# Exploring a nanobody interface with a bacterial succinyltransferase

The target is 2,3,4,5-tetrahydropyridine-2,6-dicarboxylate N-succinyltransferase from an unclassified member of the Acidobacteriota, and the sequence may cover just one domain. The site is a patch of strands and loops, with hydrophobic side chains beside a short acidic stretch.

Target sequence: MHLSAGSQIGGVLEPVGALPVIVEDDVLIGGNCGLYEGTVLKQRAMIGAGTILTGSTPLYDLVRGEVYRMEGDAPLVIPSDVVVVPGSRAIAAGQGKQWDISIYTPVIKYRDSKTGLSIRLEELLR

Starting nanobody (VHH): QVQLVESGGGVVQPGRSLRLSCAASGSTSSIYSMGWYRQAPGKQRELVASIYIAYGRTNYADSVKGRFTISRDNSKNTMYLQMNSLKPEDTAVYYCYAKALVQVGDGWYRATRYWGQGTQVTVSS

A model of the two together, with the target as the first chain:
């Protein structure tokens, strides 16, 4: 029996001393995700297809209006029971603002929703 | 499905060494982490050592650092715990575990933990 996950847990060159990636039980991961060093995924988090999680990119919580970041030696924590999907944020200064460019960032789209296969992919991408 | 079988437990005198093995079978290509927990009578199960396979990164409980070494033989899907300088406090049932990505739907994978049956390690004079 073979599993080709289509998603990666670490798989980019890591600096010496980088924090590990920690994935707790019952996390659900869609295809083509990258889970990289400096992140902790708490129980039953659901990671929608195409999501990249790194310690360097903030996680925007659209449900609670909060922003989570890696701070010092503390990793970026993806809370339990959330659904994370790809999103973007506007660049606030400089040439990026002048050009009206947005940059990728992951977002929490749902909280405390039942996890599992009942959530359709198109719902996650809206 | 992943099955785990531990071996190498036994009774030894303090200061001696043991090597535990954990052979994985089944859907082993989906395993991304393995490690050991232990449970002494009347105590909670505690993490002893772990390894994340893609990184080769290991972690150890403070109580075993410098004495225990976790390693893995990729060709045999077997993980080892070399336990040196054993102390009576290391007496416990040692459980192997594996974390794997298990497909649960079209395009979805769940991080799932599997346990072995445990092997007894007793350190006594």
């Amino acid at each position: 029996m073979h599993l080709s996950a289509g998603s990666q847990i670490g798989g980019v060159l890591e600096p010496v001393g980088a924090l590990p990636v920690i994935v707790e039980d019952d996390v659900l991961i869609g295809g083509n995700c990258g889970l990289y060093e400096g992140t902790v995924l708490k129980q039953r988090a659901m990671i929608g297809a195409g999501t990249i999680l790194t310690g360097s990119t903030p996680l925007y919580d659209l449900v609670r209006g909060e922003v989570y970041r890696m701070e010092g030696d503390a990793p970026l924590v993806i809370p339990s029971d959330v659904v994370v999907v790809p999103g973007s944020r506007a660049i606030a200064a400089g040439q990026g603002k002048q050009w009206d460019i947005s940059i990728y960032t992951p977002v929490i789209k749902y909280r405390d929703s039942k996890t599992g296969l009942s959530i359709r992919l198109e719902e996650l991408l809206r | 499905q992943v099955q785990l079988v531990e071996s190498g437990g036994g009774v030894v005198q303090p200061g001696r060494s043991l090597r535990l093995s954990c052979a994985a079978s089944g859907s082993t290509s989906s395993i991304y982490s393995m490690g050991w927990y232990r449970q002494a009578p009347g105590k909670q199960r505690e993490l002893v050592a772990s390894i994340y396979i893609a990184y080769g990164r290991t972690n150890y409980a403070d109580s075993v650092k410098g004495r225990f070494t976790i390693s893995r033989d990729n060709s045999k899907n077997t993980m080892y715990l070399q336990m040196n300088s054993l102390k009576p406090e290391d007496t416990a049932v040692y459980y192997c575990y594996a974390k794997a990505l298990v497909q649960v739907g079209d395009g979805w994978y769940r991080a799932t933990r599997y346990w072995g049956q445990g092997t007894q390690v007793t350190v006594s004079s």

Numbering runs sequentially along each chain, with no antibody scheme. Every structure and outcome here is computed, and none is measured.

At the start, the nanobody's CDR3 loop makes backbone hydrogen bonds along the target from Asp26 to Gly31, while CDR1 and CDR2 lie against the target's Pro20 to Val23. A script picks the mutations, all in the nanobody. Each variant is built from and compared with the best design so far, the parent sequence.

## Aspartate in place of Gly56

Gly56, in CDR2, has no lasting contact with the target. What does an acidic side chain do here?

Predicted binding is unchanged. Asp56 finds no partner either, and the parent sequence stays.

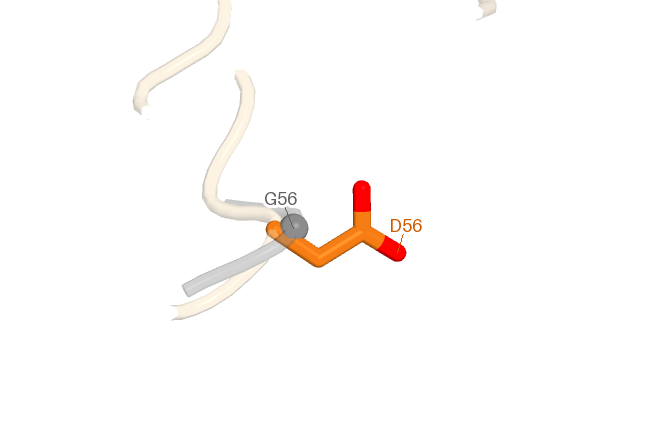
Aspartate in place of Gly56, with no target residue near enough to draw; close-ups show old side chains in gray, new ones in orange and target residues in blue. Throughout, dashed lines are the polar contacts of just the one model drawn; the text goes by what most predictions agree on, which may be fewer bonds.

## Proline in place of Tyr32, alanine in place of Gly105

Tyr32, in CDR1, rests on the target's Val23, while Gly105, in CDR3, holds no contact. How does this pair fare?

The variant ranks worse and cannot be placed reliably on the target. Proline removes an aromatic ring and constrains the backbone, a plausible cause, though alanine may share the blame.

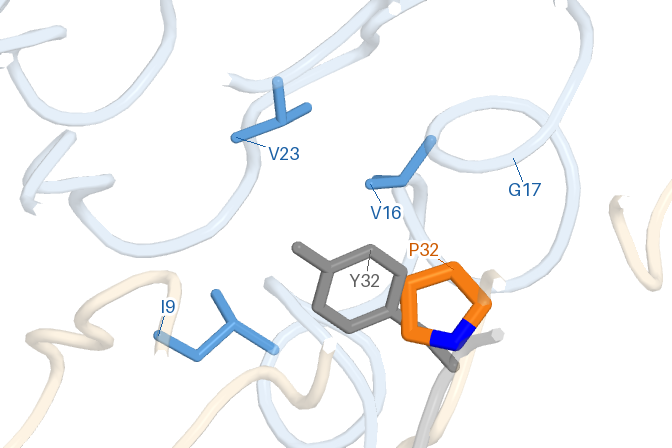
Proline in place of Tyr32, with target Ile9, Val16, Gly17 and Val23.

## Isoleucine in place of Thr58

Thr58, in CDR2, does not engage the target. Does a more hydrophobic side chain matter?

The variant ranks level with the parent sequence and is not kept. Ile58 also stays clear, apparently with nothing to pack against.

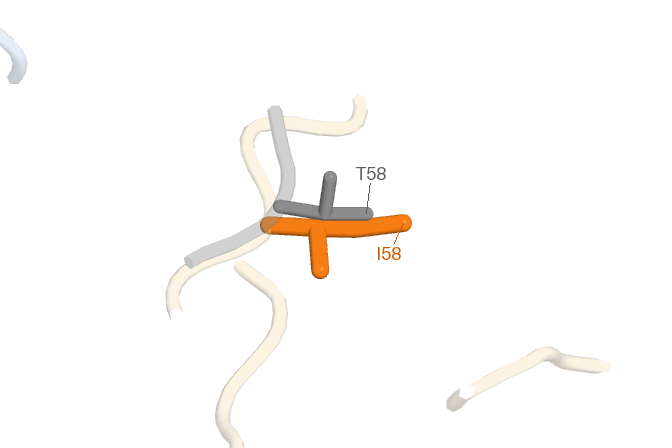
Isoleucine in place of Thr58, with no target residue in drawing range.

## Arginine in place of Ser27, aspartate in place of Tyr109, glycine in place of Ala111

Ser27, in CDR1, is free of the target. In CDR3, Tyr109 packs against target Leu3 and hydrogen-bonds to the backbone of target Ser4 and Ile29. Ala111 lies on target Val27 and pairs with the backbone of target Asp26 and Val27. What follows from changing all three?

Predicted binding is greatly reduced, and no dependable pose emerges. Aspartate brings charge to a hydrophobic surface and glycine may loosen the paired backbone, but their effects cannot be separated.

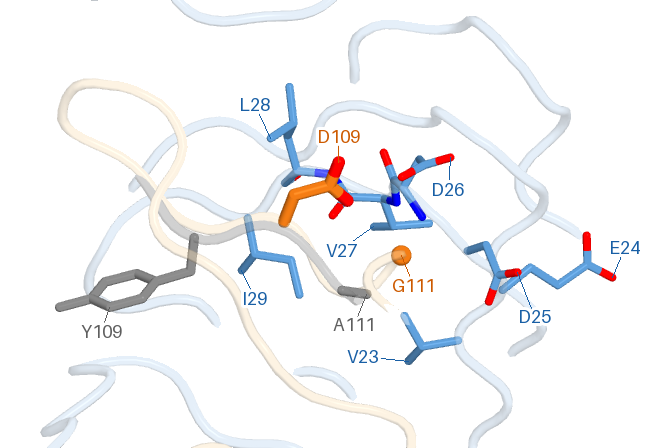
Aspartate in place of Tyr109 and glycine in place of Ala111, overlaid on the earlier pose beside target Val23 to Ile29.

## Tryptophan in place of Tyr52, leucine in place of Arg57, lysine in place of Arg110

In CDR2, Tyr52 touches target Ile22, and Arg57 lies on target Pro20 and hydrogen-bonds to the backbone of target Ala18. CDR3's Arg110 rests on target Asp26 and Leu28. Do these swaps shift the ranking?

Not appreciably, so the parent sequence stands. Trp52 adds target Val21, and Lys110 forms a salt bridge with target Asp26. Leu57 keeps the proline contact without the hydrogen bond, and the nanobody's Tyr55 stops packing on target Glu14. Gains and losses may cancel.

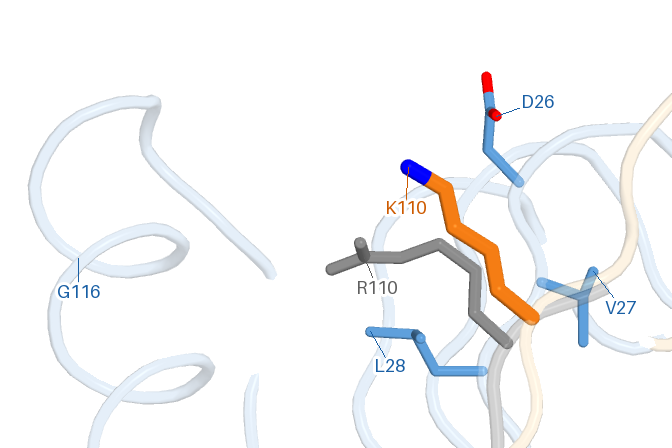
Lysine in place of Arg110, with target Asp26, Val27, Leu28 and Gly116.

## Glycine in place of Ala54

Ala54, in CDR2, makes no persistent contact. What happens without its methyl group?

Predicted binding holds steady, and the mutation is dropped. Gly54 only grazes target Glu14.

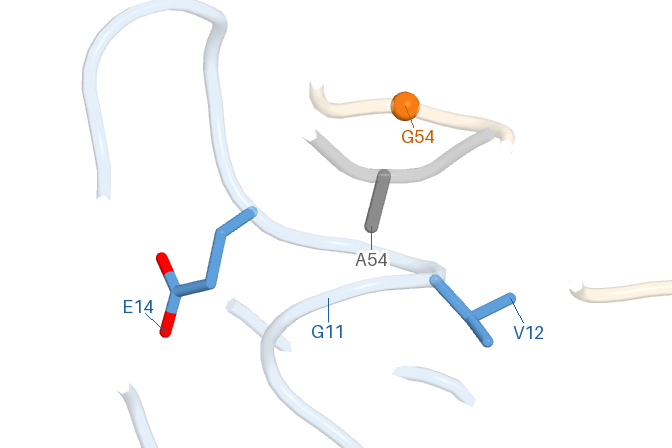
Glycine in place of Ala54 near target Gly11, Val12 and Glu14, with the old binder overlaid on the new pose.

## Glycine in place of Ser29 and Ser30, serine in place of Tyr55

In CDR1, Ser29 brushes target Met1 and Ser30 has no regular partner. CDR2's Tyr55 packs against target Glu14, Pro20 and Val21, hydrogen-bonding to the glutamate. How do smaller residues do?

They rank worse, and the pose becomes uncertain. Serine cannot cover the surface that tyrosine does, and adjacent glycines may make CDR1 floppier. Either could contribute.

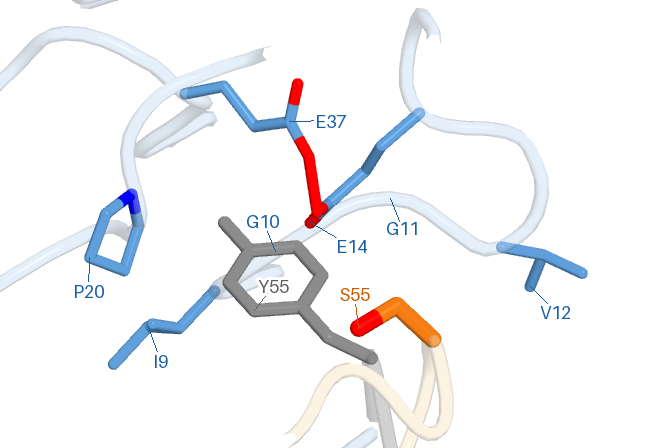
Serine in place of Tyr55, with target Ile9 to Val12, Glu14, Pro20 and Glu37.

## Phenylalanine in place of Leu101

Leu101, in CDR3, sits against the target's Leu3, Ile9 and Ile29. What does an aromatic ring do among them?

Predicted binding is improved, and this variant becomes the parent sequence. Phe101 keeps those contacts and also reaches target Met1 and Val23. The broader ring probably fills this hydrophobic patch more completely.

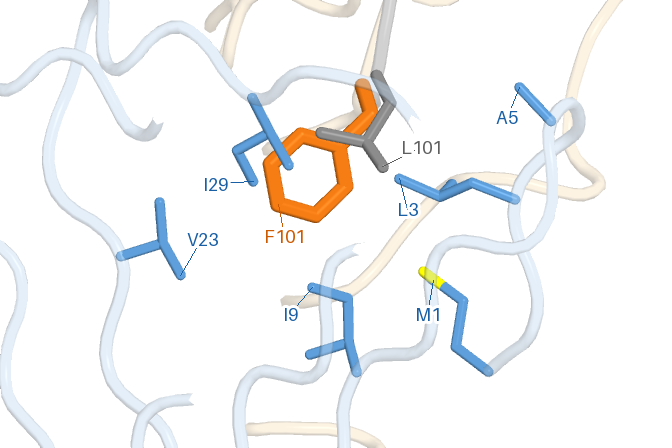
Phenylalanine in place of Leu101, with target Met1, Leu3, Ala5, Ile9, Val23 and Ile29.

## Leucine in place of Lys99 and Gly105

Within CDR3, Lys99 skims target Val23 and Asp25, and Gly105 makes no contact. What comes of two leucines?

The variant ranks better, and both are carried forward. Leu99 stays marginal, but Leu105 meets Leu121 and Leu124 near the target's C-terminus. The nanobody's Val104 gains target Leu125, while its Trp108 loses target Leu124. The added hydrophobic packing is a likely reason, although neither mutation is tested alone.

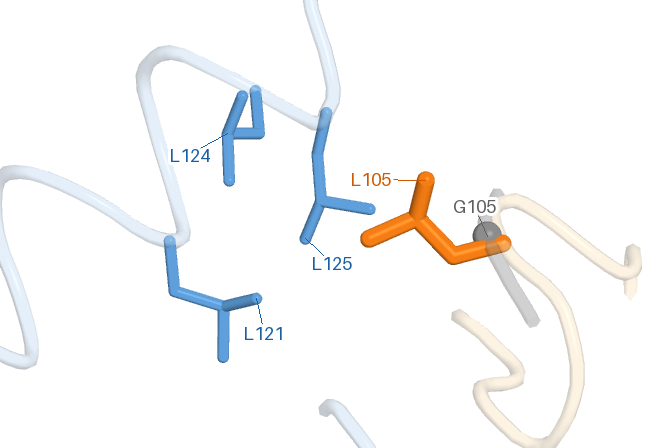
Leucine in place of Gly105, with target Leu121, Leu124 and Leu125.

## Threonine in place of Arg57

Arg57 still lies on target Pro20 and bonds to the backbone of target Ala18. How does a short polar residue compare?

Predicted binding is unchanged, so arginine stays. Thr57 loses the hydrogen bond and hardly reaches the proline, while the nanobody's Tyr55 picks up target Val21. The arginine's bond seems dispensable.

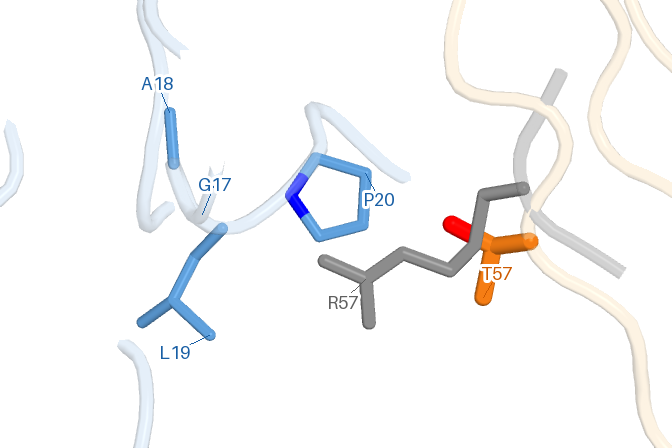
Threonine in place of Arg57, with target Gly17 to Pro20.

## Methionine in place of Tyr52, glutamate in place of Arg57, tyrosine in place of Leu99

Tyr52 contacts target Ile22, Arg57 contacts target Ala18 and Pro20, and Leu99 lightly touches target Val23 and Asp25. Where does this combination land?

It ranks far worse. Tyr99 hydrogen-bonds to target Asp25, but Met52 only grazes target Val21 and Glu57 loses contact. The nanobody's Tyr55 shifts, and its Phe101 and Tyr109 lose target Met1 and Leu3, respectively. The cost probably lies in this widespread loss of packing.

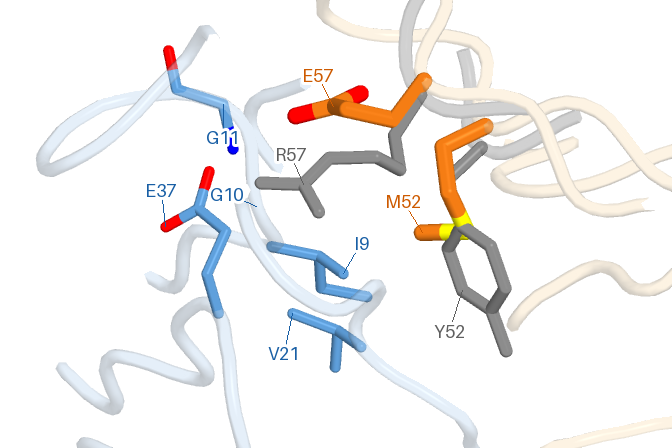
Glutamate in place of Arg57 and methionine in place of Tyr52 near target Ile9 to Gly11, Val21 and Glu37, with the old binder overlaid on the new pose.

## Arginine in place of Tyr109

Tyr109 now packs against target Leu3 and Ser4, hydrogen-bonds to that serine, and pairs with the backbone of target Ile29. What does arginine do in its position?

Predicted binding is reduced. Arg109 retains only the backbone bond, and the nanobody's Tyr32 and Phe101 both lose target Met1. Despite new contacts elsewhere, a flexible, charged chain seems a poor substitute for the flat ring and its hydroxyl.

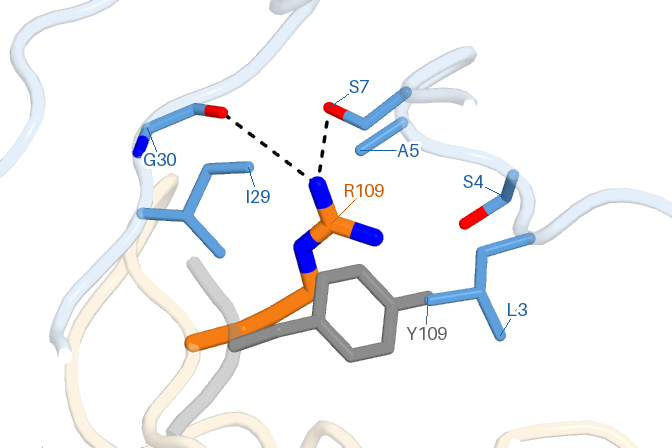
Arginine in place of Tyr109, with target Leu3, Ser4, Ala5, Ser7, Ile29 and Gly30.

## Valine in place of Ser30, tyrosine in place of Val104 and Arg113

Ser30 brushes target Met1. In CDR3, Val104 rests on target Leu125 and Arg113 forms a salt bridge with target Asp25. How does the interface respond?

The variant ranks far worse and adopts a different pose. Val30 and Tyr104 hold no contact, and Tyr113 bonds to the backbone of target Val23. Losing the salt bridge may help unseat the nanobody.

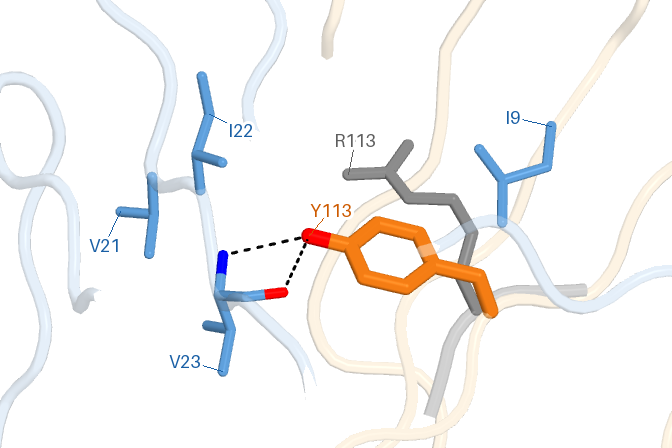
Tyrosine in place of Arg113 near target Ile9 and Val21 to Val23, with the old binder overlaid on the new pose.

## Phenylalanine in place of Tyr32, histidine in place of Arg113

Tyr32 packs against target Met1 and Val23 and bonds to the valine's backbone, while Arg113 pairs with target Asp25. What is the effect of these two mutations?

Predicted binding falls sharply. Phe32, lacking a hydroxyl, touches only target Ile9. His113 contacts target Glu24 and hydrogen-bonds to target Asp25, but this mostly neutral residue forms no salt bridge. CDR2 also loses target Ile22 and Glu37. Either mutation could be responsible.

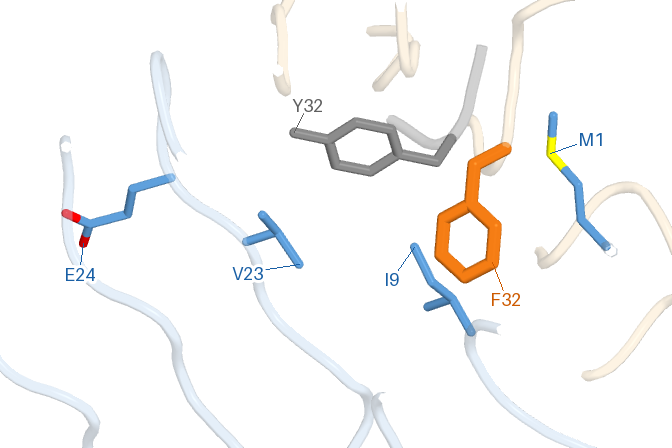
Phenylalanine in place of Tyr32, with target Met1, Ile9, Val23 and Glu24.

## Isoleucine in place of Ser30, glycine in place of Arg57, leucine in place of Trp108

Ser30 skims target Met1, and Arg57 meets target Ala18 and Pro20. CDR3's Trp108 spreads across target Leu28, Ile29, Gly30, Met46, Ile47 and Leu121. How does this set compare?

It ranks about the same and is not adopted. Ile30 stays peripheral, Gly57 loses contact, and Leu108 settles on target Leu121 and Leu125. The nanobody's Tyr32 gains target Ile9 and Val21, while its Tyr55 loses target Glu37. Fresh hydrophobic packing may make up for the missing ring.

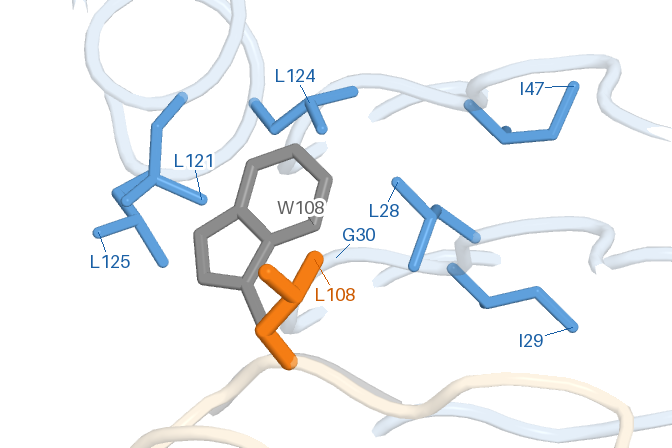
Leucine in place of Trp108, with target Leu28 to Gly30, Ile47, Leu121, Leu124 and Leu125.

## Valine in place of Trp108, isoleucine in place of Arg113

Trp108 covers its broad hydrophobic patch, and Arg113 pairs with target Asp25. What do two branched side chains do here?

The variant ranks far worse, with no trustworthy pose. Since leucine is tolerated at 108 in the previous variant, suspicion falls on the lost charge at 113, though valine may also be too short.

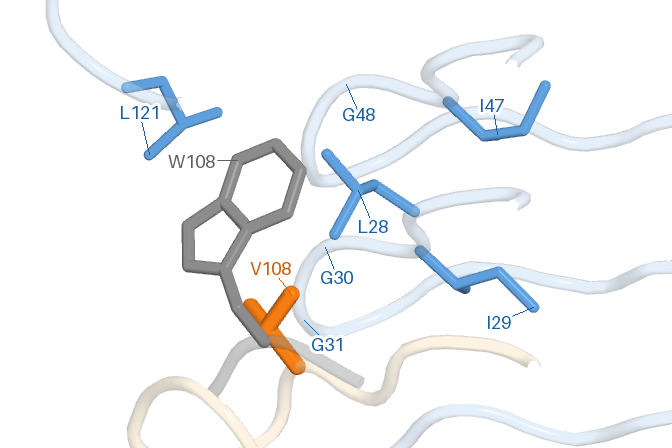
Valine in place of Trp108, overlaid on the earlier pose beside target Leu28 to Gly31, Ile47, Gly48 and Leu121.

## Histidine in place of Leu99

Leu99 sits at the fringe of target Val23 and Asp25. How does a polar ring fare?

Predicted binding is reduced. His99 hydrogen-bonds to target Asp25, but the nanobody's Tyr55 and Arg57 lose their bonds to target Glu37 and Ala18. As with tyrosine at 99, a ring reaching for the aspartate may nudge the rest of the interface.

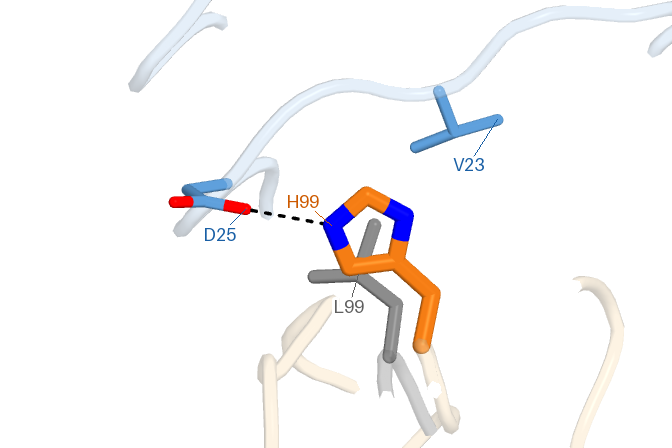
Histidine in place of Leu99, with target Val23 and Asp25.

## Isoleucine in place of Thr28, threonine in place of Arg57, glutamate in place of Gln103

CDR1's Thr28 has no stable contact, Arg57 meets target Ala18 and Pro20, and CDR3's Gln103 just reaches target Ser4. What do these mutations do together?

Predicted binding is improved, and all three are kept. Thr57 packs against target Pro20, while Ile28 and Glu103 make no lasting contact. The nanobody's Tyr32 gains target Ile9 and Val21, moving its hydrogen bond to the latter, and its Val104 loses target Leu125. Thr57 alone is neutral, and a similar Tyr32 shift appears earlier without benefit, so the contacts leave this gain unexplained.

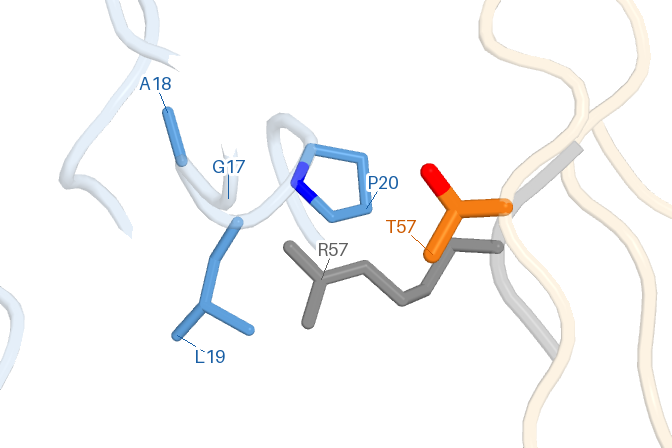
Threonine in place of Arg57, with target Gly17, Ala18, Leu19 and Pro20.

## The resulting design

That variant is the best overall and ranks far better than the start, with a confidently predicted interface. It carries Ile28, Thr57, Leu99, Phe101, Glu103 and Leu105.

Final sequence: QVQLVESGGGVVQPGRSLRLSCAASGSISSIYSMGWYRQAPGKQRELVASIYIAYGTTNYADSVKGRFTISRDNSKNTMYLQMNSLKPEDTAVYYCYALAFVEVLDGWYRATRYWGQGTQVTVSS

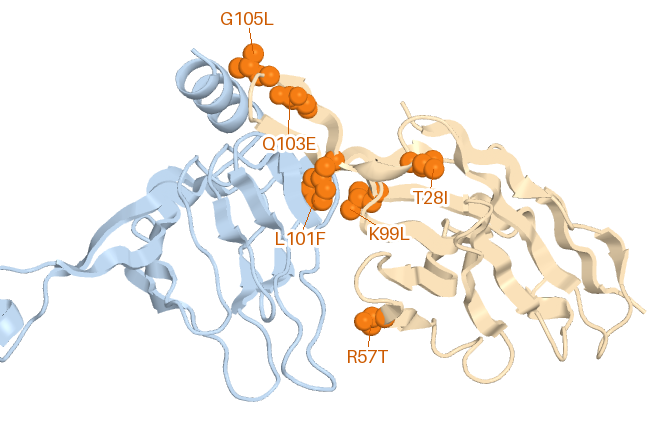
The final complex, with the target in pale blue, the binder in pale orange and side chains that differ from the start as orange spheres.

## What this target wants from a binder

The predictions favor a CDR3 that pairs with the target's backbone through Gly107, Tyr109 and Ala111, surrounded by hydrophobic side chains. Single mutations support phenylalanine at nanobody position 101, against target Met1, Leu3, Ile9, Val23 and Ile29, and tyrosine at 109, against target Leu3 and Ser4. Position 108 appears to suit a sizeable hydrophobic residue. Leucines at 99 and 105 help as a pair, although Leu105 has no steady contact in the final model.

The predictions also favor keeping the nanobody's Arg113 opposite target Asp25, along with its Tyr32 and Tyr55, which combine packing with hydrogen bonds. Every variant replacing one of these ranks lower, though always alongside other mutations. Nanobody positions 54, 56, 57 and 58 look more forgiving.

The changes to avoid, on this computed evidence, are charged residues at 109, polar rings at 99 and removal of the positive charge at 113. An extra hydrogen bond or salt bridge does not by itself promise a better rank.